# Fitting a minibinder to a Runella DUF3108 protein, swap by swap

The surface this binder covers is a patch of β-strands with neighbouring loops and short helical stretches, where charged side chains mix with hydrophobic ones. It belongs to a DUF3108 domain-containing protein from Runella, and the 87-residue minibinder lays two helices across it. All structures and binding effects here are computed predictions, not laboratory measurements.

Target sequence: MKKILLSLGLAWVVLLSVEARPKENWSKGEIKLTTGERMKGELLYAPEVEVVSIKLDDGRHRAYGSRQLESFSFWDNKKQQTRHFVKSHLPHSGREVLFENIADGALKIQRFLKPYSRKRLLTFTSTTIDEAPETAHEHGRYQYYVQDGEQLMTIEHFLRRRFSTSTKRWQKELEEYRYYNNLDNGIASWLKVLLYYNVLEADHNPKEYEGRPSVGASFILMGNLN

Starting binder: RRRRRREEEEENFENFLVELFENLMDKFEDAIDAFDDDDDDDDDDDDDDDDLEAIIALALFMAPQLMKFIEQFLDDLEKEEEREERQ

Modelled complex:
């Protein structure tokens, strides 16, 4: 029953939605499959459904979902940065999700797009997450995770239970950073603080973090959390 | 050679559509299963109409994502045909 209704609904909606659709640009990137196979090409990513298509050098197109992907990355021309995704497990449920790597330094910061709840779907929206400007509301559409050492936890848990201890070396600098930048208690503001902490640790101990903190620094320099 | 290239393009398109559709169906099923897990604590058991509306809304939500991939594939195919005609 559900599959038959789905097929009819998708066919009908596809016919209705053929009009006036902006074309997406392919983005250079690569995929690693759970089989270990690696491939390079031009990627098109739909985060809402966790599907990636790739145009290979020979012109063939392939489509992969989260079950088949181990990781992928592509150049996002709108954000002017390479975005990195890796399949991992949620700490509370063990469910596999495609995390986006936001920062890799003293703290590893990841996020994934929250699935729409039944209530949000009933209000229906045509806006895709990749085309929306970054705002405080956009950050509410993501669940952020912080990895401090081997332990992955939600950003809310990290801020409540681990932040003071983990960042004690730079407590004064972080408090000054928050004050002079008028950072509130919102997730976007706390992400800026954590990214700055990664910069401070990388500058203090550059040999240990060589080649890792550029995603965090890029995030700060571009001001994309605004 | 033209016939063989056309047969390869048709096979590539068909394989792409199968892969795309299978992955979207898997995601759709996972999303519908999550509806059952999102039951709140004061639902009074009259949600059959809400379930159907949510399924339709999910289908409407997913349709643009499906079209995004299909349109890009067709655009790439048109560009390849134009390039071949110029050569």
């Amino acid at each position: 029953m559900k599959k038959i209704l789905l097929s009819l609904g998708l066919a009908w909606v596809v016919l209705l939605s053929v009009e006036a659709r902006p074309k997406e640009n392919w983005s250079k990137g690569e995929i690693k499959l759970t089989t270990g196979e690696r491939m390079k090409g031009e990627l098109l990513y739909a985060p809402e459904v966790e599907v990636v298509s790739i145009k290979l050098d020979d012109g063939r197109h392939r489509a992969y979902g989260s079950r088949q992907l181990e990781s992928f990355s592509f150049w996002d021309n709108k954000k002017q940065q390479t975005r990195h995704f890796v399949k991992s497990h949620l700490p509370h449920s063990g469910r596999e999700v495609l995390f986006e790597n936001i920062a890799d330094g003293a703290l590893k910061i990841q996020r994934f797009l929250k699935p729409y709840s039944r209530k949000r779907l009933l209000t229906f929206t045509s806006t895709t997450i990749d085309e929306a400007p970054e705002t405080a509301h956009e950050h509410g559409r993501y669940q952020y995770y912080v990895q401090d050492g081997e332990q992955l936890m939600t950003i809310e848990h990290f801020l409540r239970r681990r932040f003071s201890t983990s960042t004690k070396r730079w407590q004064k600098e972080l408090e000054e950073y928050r004050y002079y930048n008028n950072l509130d208690n919102g997730i976007a503001s706390w992400l800026k603080v954590l990214l700055y902490y990664n910069v401070l640790e990388a500058d203090h101990n550059p040999k240990e973090y060589e080649g890792r903190p550029s995603v965090g620094a890029s995030f700060i320099l571009m001001g994309n959390l605004n | 050679r033209r016939r063989r290239r056309r047969e390869e393009e048709e096979e590539n398109f068909e394989n792409f559509l199968v892969e795309l559709f299978e992955n979207l169906m898997d995601k759709f099923e996972d999303a519908i299963d999550a509806f059952d897990d999102d039951d709140d604590d004061d639902d009074d058991d009259d949600d059959d109409d809400d379930d159907l509306e949510a399924i339709i809304a999910l289908a409407l939500f997913m349709a643009p994502q499906l079209m995004k991939f299909i349109e890009q594939f067709l655009d790439d195919l048109e560009k390849e045909e134009e390039r071949e005609e110029r050569q």

Each round makes one or more swaps in the parent sequence, the best design so far, and is judged against it.

## Round 1: p.Asn12Asp + p.Ala34Leu + p.Asp38Glu + p.Glu53Gln

What comes of rearranging the binder's acids and adding a leucine?

Result: The variant is expected to be a stronger binder and becomes the parent sequence. On the first helix, Asp12 trades a hydrogen bond to the target's His61 backbone for a salt bridge with its Arg60. Leu34 reaches target Arg95 and Pro115, where alanine had no steady contact. The longer Glu38 rests against target Ser117 and hydrogen-bonds to the Arg118 backbone, while binder position 53 still only grazes target Leu122. No single swap can take the credit.

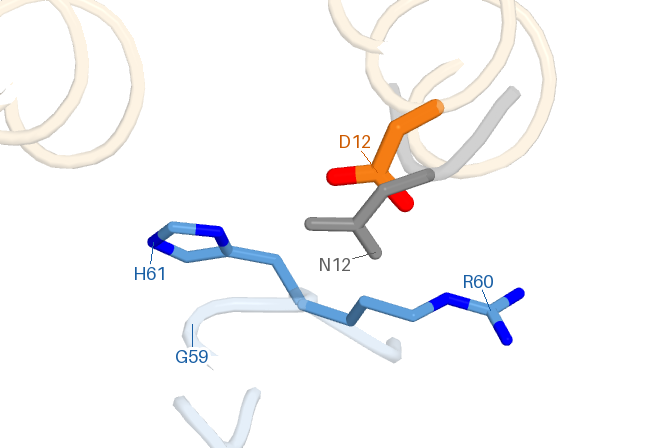
The p.Asn12Asp swap, with the old side chain gray, the new one orange and target Gly59, Arg60 and His61 blue. In every panel, a dashed line is a polar contact in that particular model; a bond that most other predictions lack is treated as absent in the text.

## Round 2: p.Phe61Ile

How does a branched aliphatic side chain compare with a ring on the second helix?

Result: p.Phe61Ile is predicted to be beneficial and is carried forward. Both side chains meet target Glu48, Tyr116 and Phe124, so the local contacts do not explain the gain. Isoleucine may let the helices settle differently: binder Glu29 gains a salt bridge to target Arg67 and binder Ala54 reaches target Leu121, although some other contacts are lost.

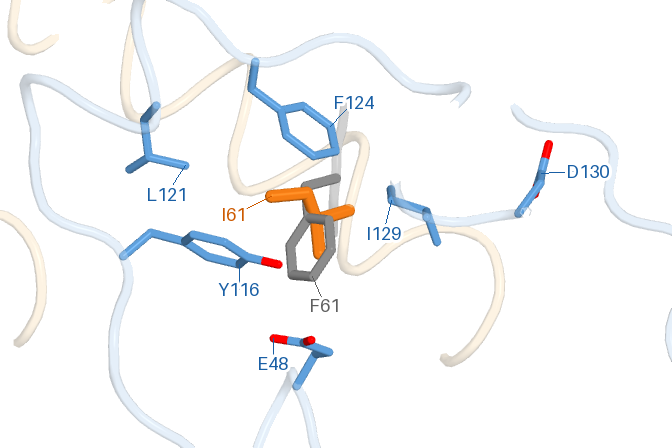
The p.Phe61Ile swap among target Glu48, Tyr116, Leu121 and Phe124.

## Round 3: p.Glu19Phe + p.Glu29Gly

What if two first-helix glutamates become phenylalanine and glycine?

Result: The pair is expected to hurt badly, and no reliable binding arrangement emerges. In the parent sequence, Glu19 pairs with target Arg62 and hydrogen-bonds to the target's Ala63 backbone, while Glu29 pairs with target Arg67. Neither replacement can form a salt bridge, and glycine may also loosen the helix.

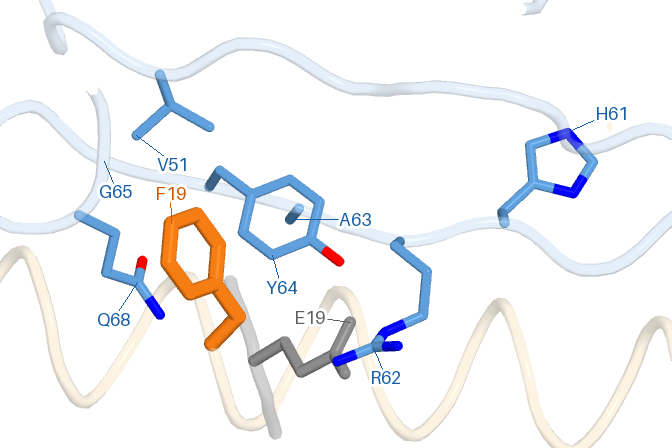
The p.Glu19Phe swap overlaid on the parent's pose, near target Arg62, Ala63 and Tyr64.

## Round 4: p.Asp26Glu + p.Leu60Ala + p.Lys68His + p.Gln72Lys

How do changes of length and charge across both helices fare?

Result: This variant is far inferior by the score and cannot be placed with confidence. The parent's Asp26 pairs with target Arg67, and its Gln72 lies against target Trp26 and Leu44, whereas its Leu60 and Lys68 make only glancing contact. A disturbed salt bridge or a charge beside hydrophobic residues could be responsible.

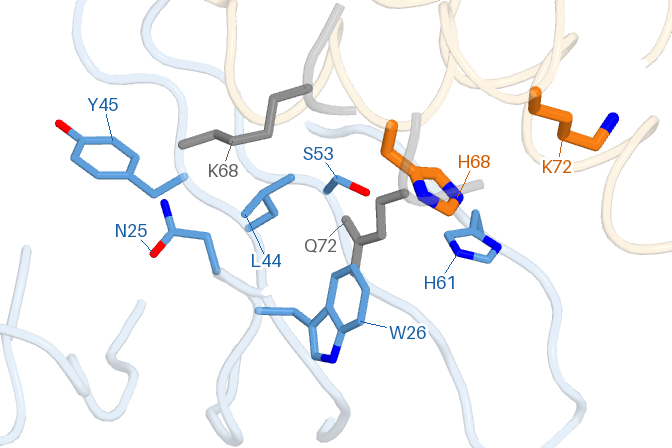
The p.Gln72Lys and p.Lys68His swaps overlaid on the parent's pose, near target Trp26, Leu44 and Tyr45.

## Round 5: p.Phe16Tyr + p.Phe21His + p.Asp50Gly + p.Ala57Leu

What do more polar rings on the first helix do alongside glycine and leucine on the second?

Result: Together they are predicted to be strongly deleterious, leaving no dependable complex. The parent's Phe16 lies across target Ser53, His61, Arg62 and Ala63, while its Phe21 has no steady partner. Binder Asp50 meets target Arg118 and Leu122, and binder Ala57 meets target Leu121 and Phe124. Crowding or a destabilised helix is plausible, but the causes cannot be separated.

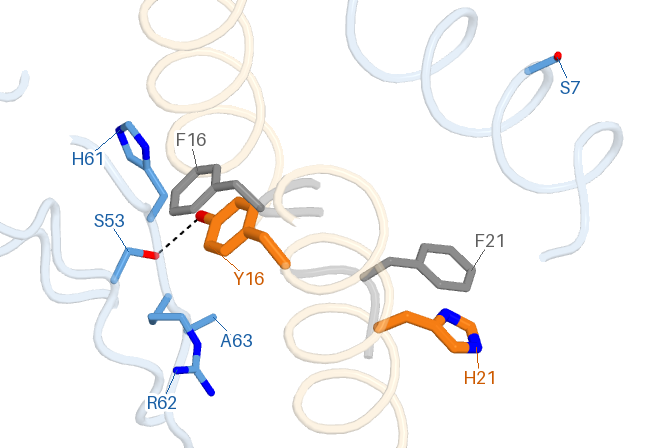
The p.Phe16Tyr and p.Phe21His swaps with target Ser7, Ser53, His61, Arg62 and Ala63.

## Round 6: p.Gln65Leu

What happens when a second-helix amide becomes a hydrocarbon?

Result: With p.Gln65Leu, the design is expected to be a much weaker binder. Glutamine lies along target Ala46, Pro47 and Glu48 and hydrogen-bonds to the Glu48 backbone. Leucine touches target Glu48 and Val49 but cannot make that bond, which probably matters. Salt bridges from binder Glu29 and Asp47 also disappear.

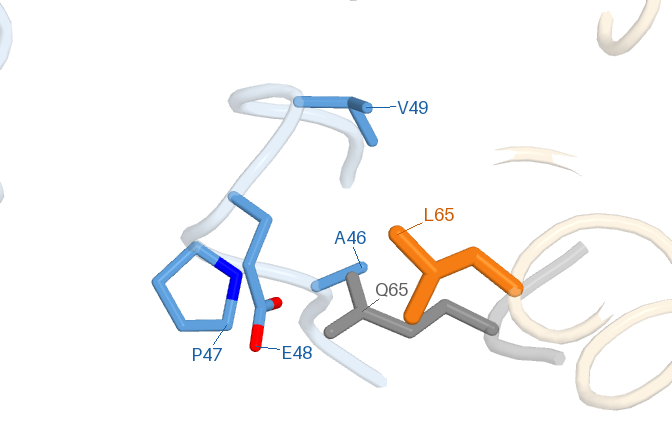
The p.Gln65Leu swap beside target Ala46, Pro47, Glu48 and Val49.

## Round 7: p.Asp26Tyr + p.Ile55Val + p.Ala59Ile + p.Lys68Val

How does a more hydrophobic set of side chains perform?

Result: These swaps are expected to hurt greatly, and the binder's placement becomes uncertain. Tyrosine cannot reproduce Asp26's salt bridge to target Arg67, which is one possible cause. The others may contribute too: in the parent sequence, Ile55 touches target Leu10, although Ala59 and Lys68 have little or no target contact.

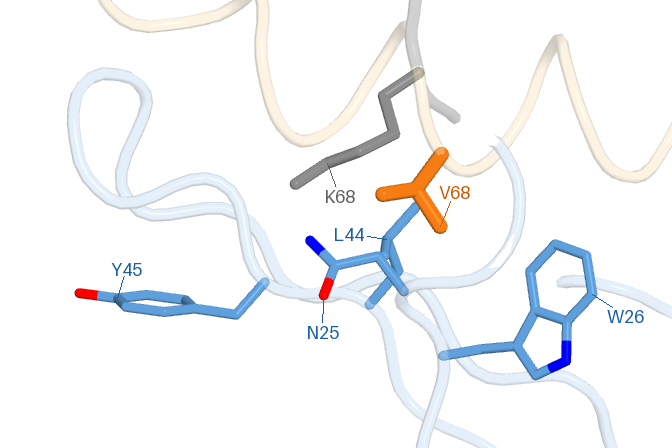
The p.Lys68Val swap overlaid on the parent's pose, near target Asn25, Trp26, Leu44 and Tyr45.

## Round 8: p.Gln65Ile

What does a β-branched side chain do at binder position 65?

Result: p.Gln65Ile is inferior by the score. Like leucine, isoleucine touches target Glu48 and Val49 and gives up the backbone hydrogen bond. The penalty is smaller, but both variants suggest that this target loop prefers a polar partner.

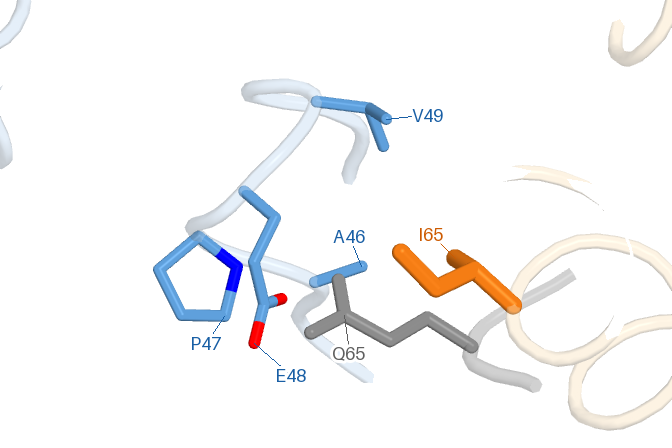
The p.Gln65Ile swap beside target Ala46, Pro47, Glu48 and Val49.

## Round 9: p.Leu58Gln

What if a second-helix leucine turns polar?

Result: p.Leu58Gln is predicted to be highly deleterious, with no trustworthy bound structure. Leucine sits against target Leu121. An amide is costly to shield from water and probably makes a poor substitute in that hydrophobic contact.

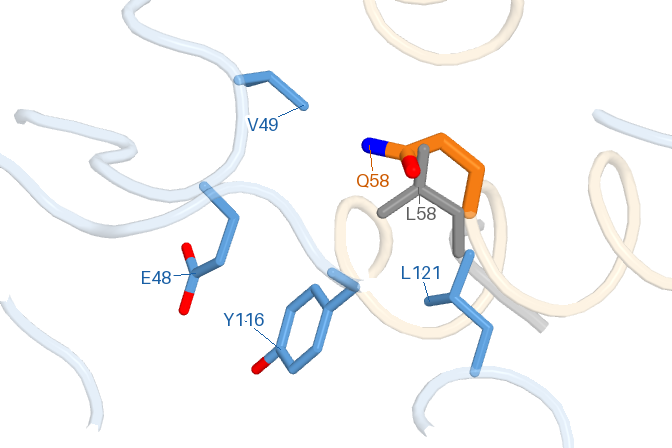
The p.Leu58Gln swap with target Glu48, Val49, Tyr116 and Leu121.

## Round 10: p.Ala57Val + p.Phe73Tyr

How does the second helix respond to two slightly larger side chains?

Result: The pair is expected to help and joins the parent sequence. Val57 keeps alanine's contacts with target Leu121 and Phe124 and adds Ile129. Tyr73 leans on target His61, as phenylalanine did. The binder also shifts, and its Leu60 now rests on target Ile129. Fuller hydrophobic packing is a plausible explanation, though neither swap is tested alone.

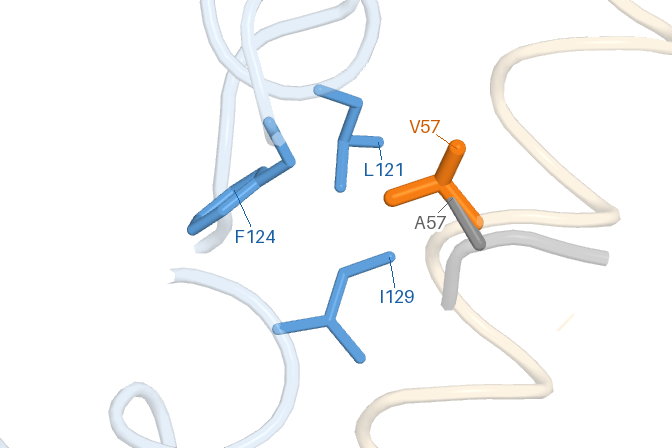
The p.Ala57Val swap facing target Leu121, Phe124 and Ile129.

## Round 11: p.Pro64Lys

What follows when the proline in the second helix becomes lysine?

Result: The p.Pro64Lys variant is expected to be a weaker binder. Proline has no steady target contact, whereas lysine reaches target Asp130 and Pro133 and hydrogen-bonds to the Asp130 backbone. It also brings a positive charge near target Arg21. That repulsion, or a changed helix shape, may outweigh the new contacts.

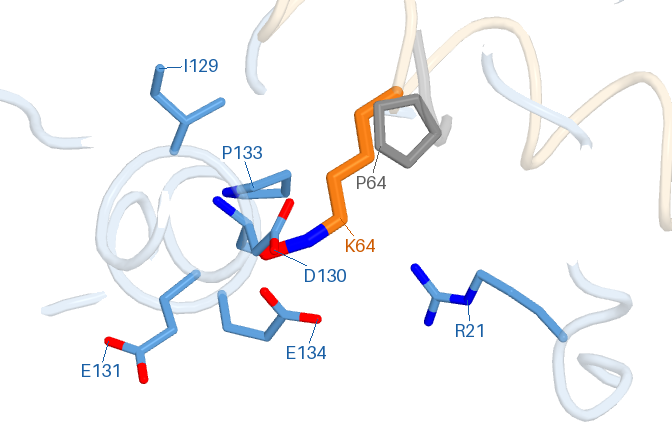
The p.Pro64Lys swap near target Arg21, Asp130 and Pro133.

## Round 12: p.Ala63Gly

What is the effect of removing one methyl group from the second helix?

Result: By the score, p.Ala63Gly is far inferior. Neither residue steadily contacts the target, so the effect looks indirect. Glycine may make the helix too flexible, which would fit binder Ile61 losing target Ala132 and binder Phe69 losing target Tyr45.

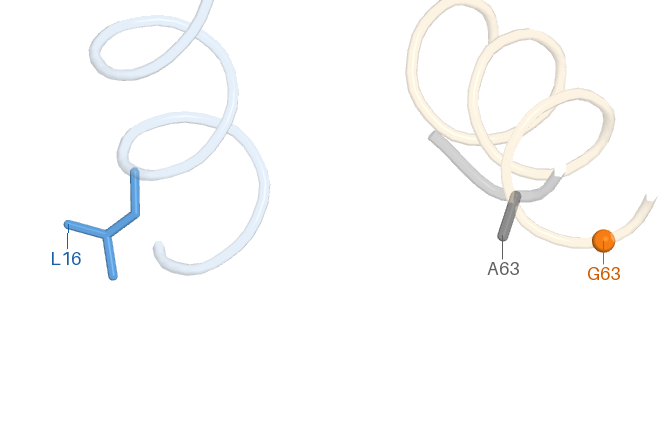
The binder's p.Ala63Gly swap with target Leu16.

## Round 13: p.Phe16Tyr + p.Met62Phe

How do an added hydroxyl and a new ring suit the interface?

Result: The combination is expected to hurt severely. Tyr16 keeps phenylalanine's partners and adds a hydrogen bond to target Ser53. Phe62 keeps methionine's contact with target Val49 but loses Glu48, and binder Glu29 no longer pairs with target Arg67. Extra bulk may disturb the fit. Both variants containing Tyr16 fare poorly, but neither isolates it.

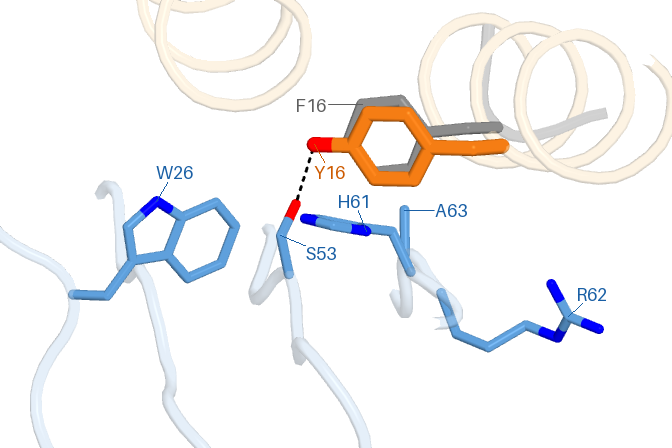
The p.Phe16Tyr swap among target Trp26, Ser53, His61, Arg62 and Ala63.

## Round 14: p.Leu24Ile

What happens when a first-helix leucine becomes its isomer?

Result: p.Leu24Ile is predicted to be strongly deleterious, and no convincing complex forms in the model. Leu24 has no steady target partner in the parent sequence, so contacts do not explain this. Branching nearer the backbone might upset the binder's own packing.

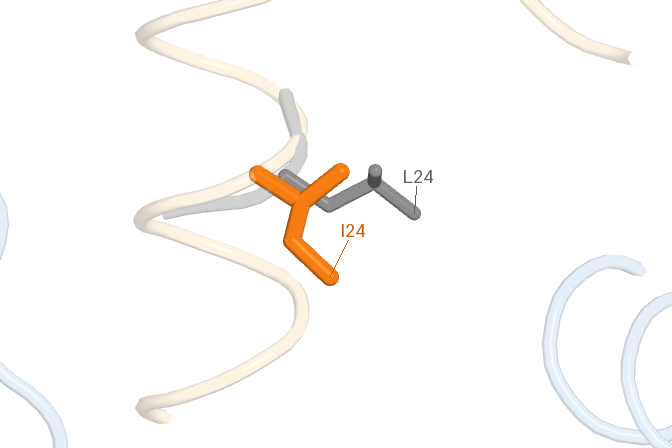
The p.Leu24Ile swap, with no target residue close enough to draw.

## Round 15: p.Pro64Lys + p.Lys68Arg

How does lysine at binder position 64 behave with arginine one turn along?

Result: This design is expected to be a weaker binder. Arg68 keeps the salt bridge to target Glu24, and adds contact with target Leu44 and a hydrogen bond to the Tyr45 backbone. Lys64 again sits near target Arg21. As in round 11, repulsion or the missing proline may be the cost, while arginine's own effect remains unknown.

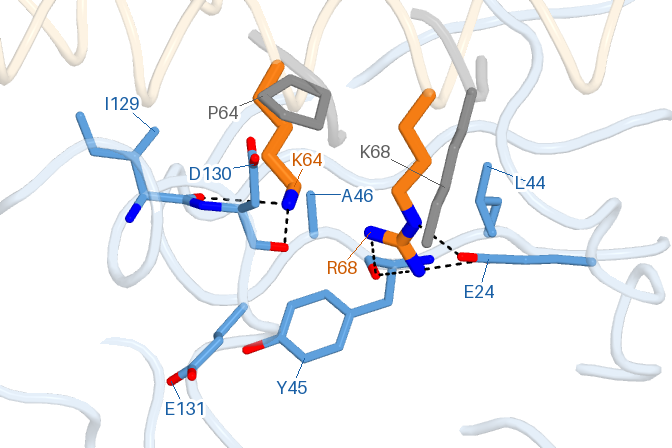
The p.Lys68Arg and p.Pro64Lys swaps with target Glu24, Leu44, Tyr45, Ile129 and Asp130.

## The resulting design

The best design comes from round 10 and carries p.Asn12Asp + p.Ala34Leu + p.Asp38Glu + p.Glu53Gln + p.Ala57Val + p.Phe61Ile + p.Phe73Tyr. It is expected to be a much stronger binder than the start, and its interface is predicted with confidence.

Final binder: RRRRRREEEEEDFENFLVELFENLMDKFEDAIDLFDDEDDDDDDDDDDDDDLQAIIVLALIMAPQLMKFIEQYLDDLEKEEEREERQ

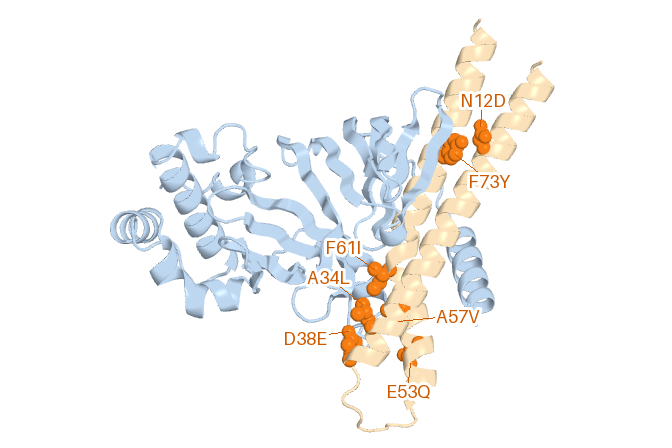
The whole final complex, with the target pale blue, the binder pale orange and side chains that differ from the start as orange spheres.

## What this target wants from a binder

The predictions favor acids facing the target's basic residues: binder Glu19 at target Arg62; Asp26, Glu29 and Asp30 at target Arg67; Asp39, Asp47 and Asp51 at target Arg118; and Asp76 at target Lys55.

They also favor aliphatic side chains at binder Val57, Leu58, Leu60 and Ile61, over the patch formed by target Leu121, Phe124 and Ile129. The binder's aromatic Phe16, Phe69 and Tyr73 cover the strands, and its Gln65 supplies an amide for the target's Glu48 backbone.

In the binder, the predictions argue against leucine or isoleucine at 65, glutamine at 58, lysine at 64 and, less certainly, removing the arginine-facing acids or enlarging Phe16 and Met62. They also favor keeping its Leu24, Ala63 and Pro64, which make no steady target contact but may hold the helices in shape.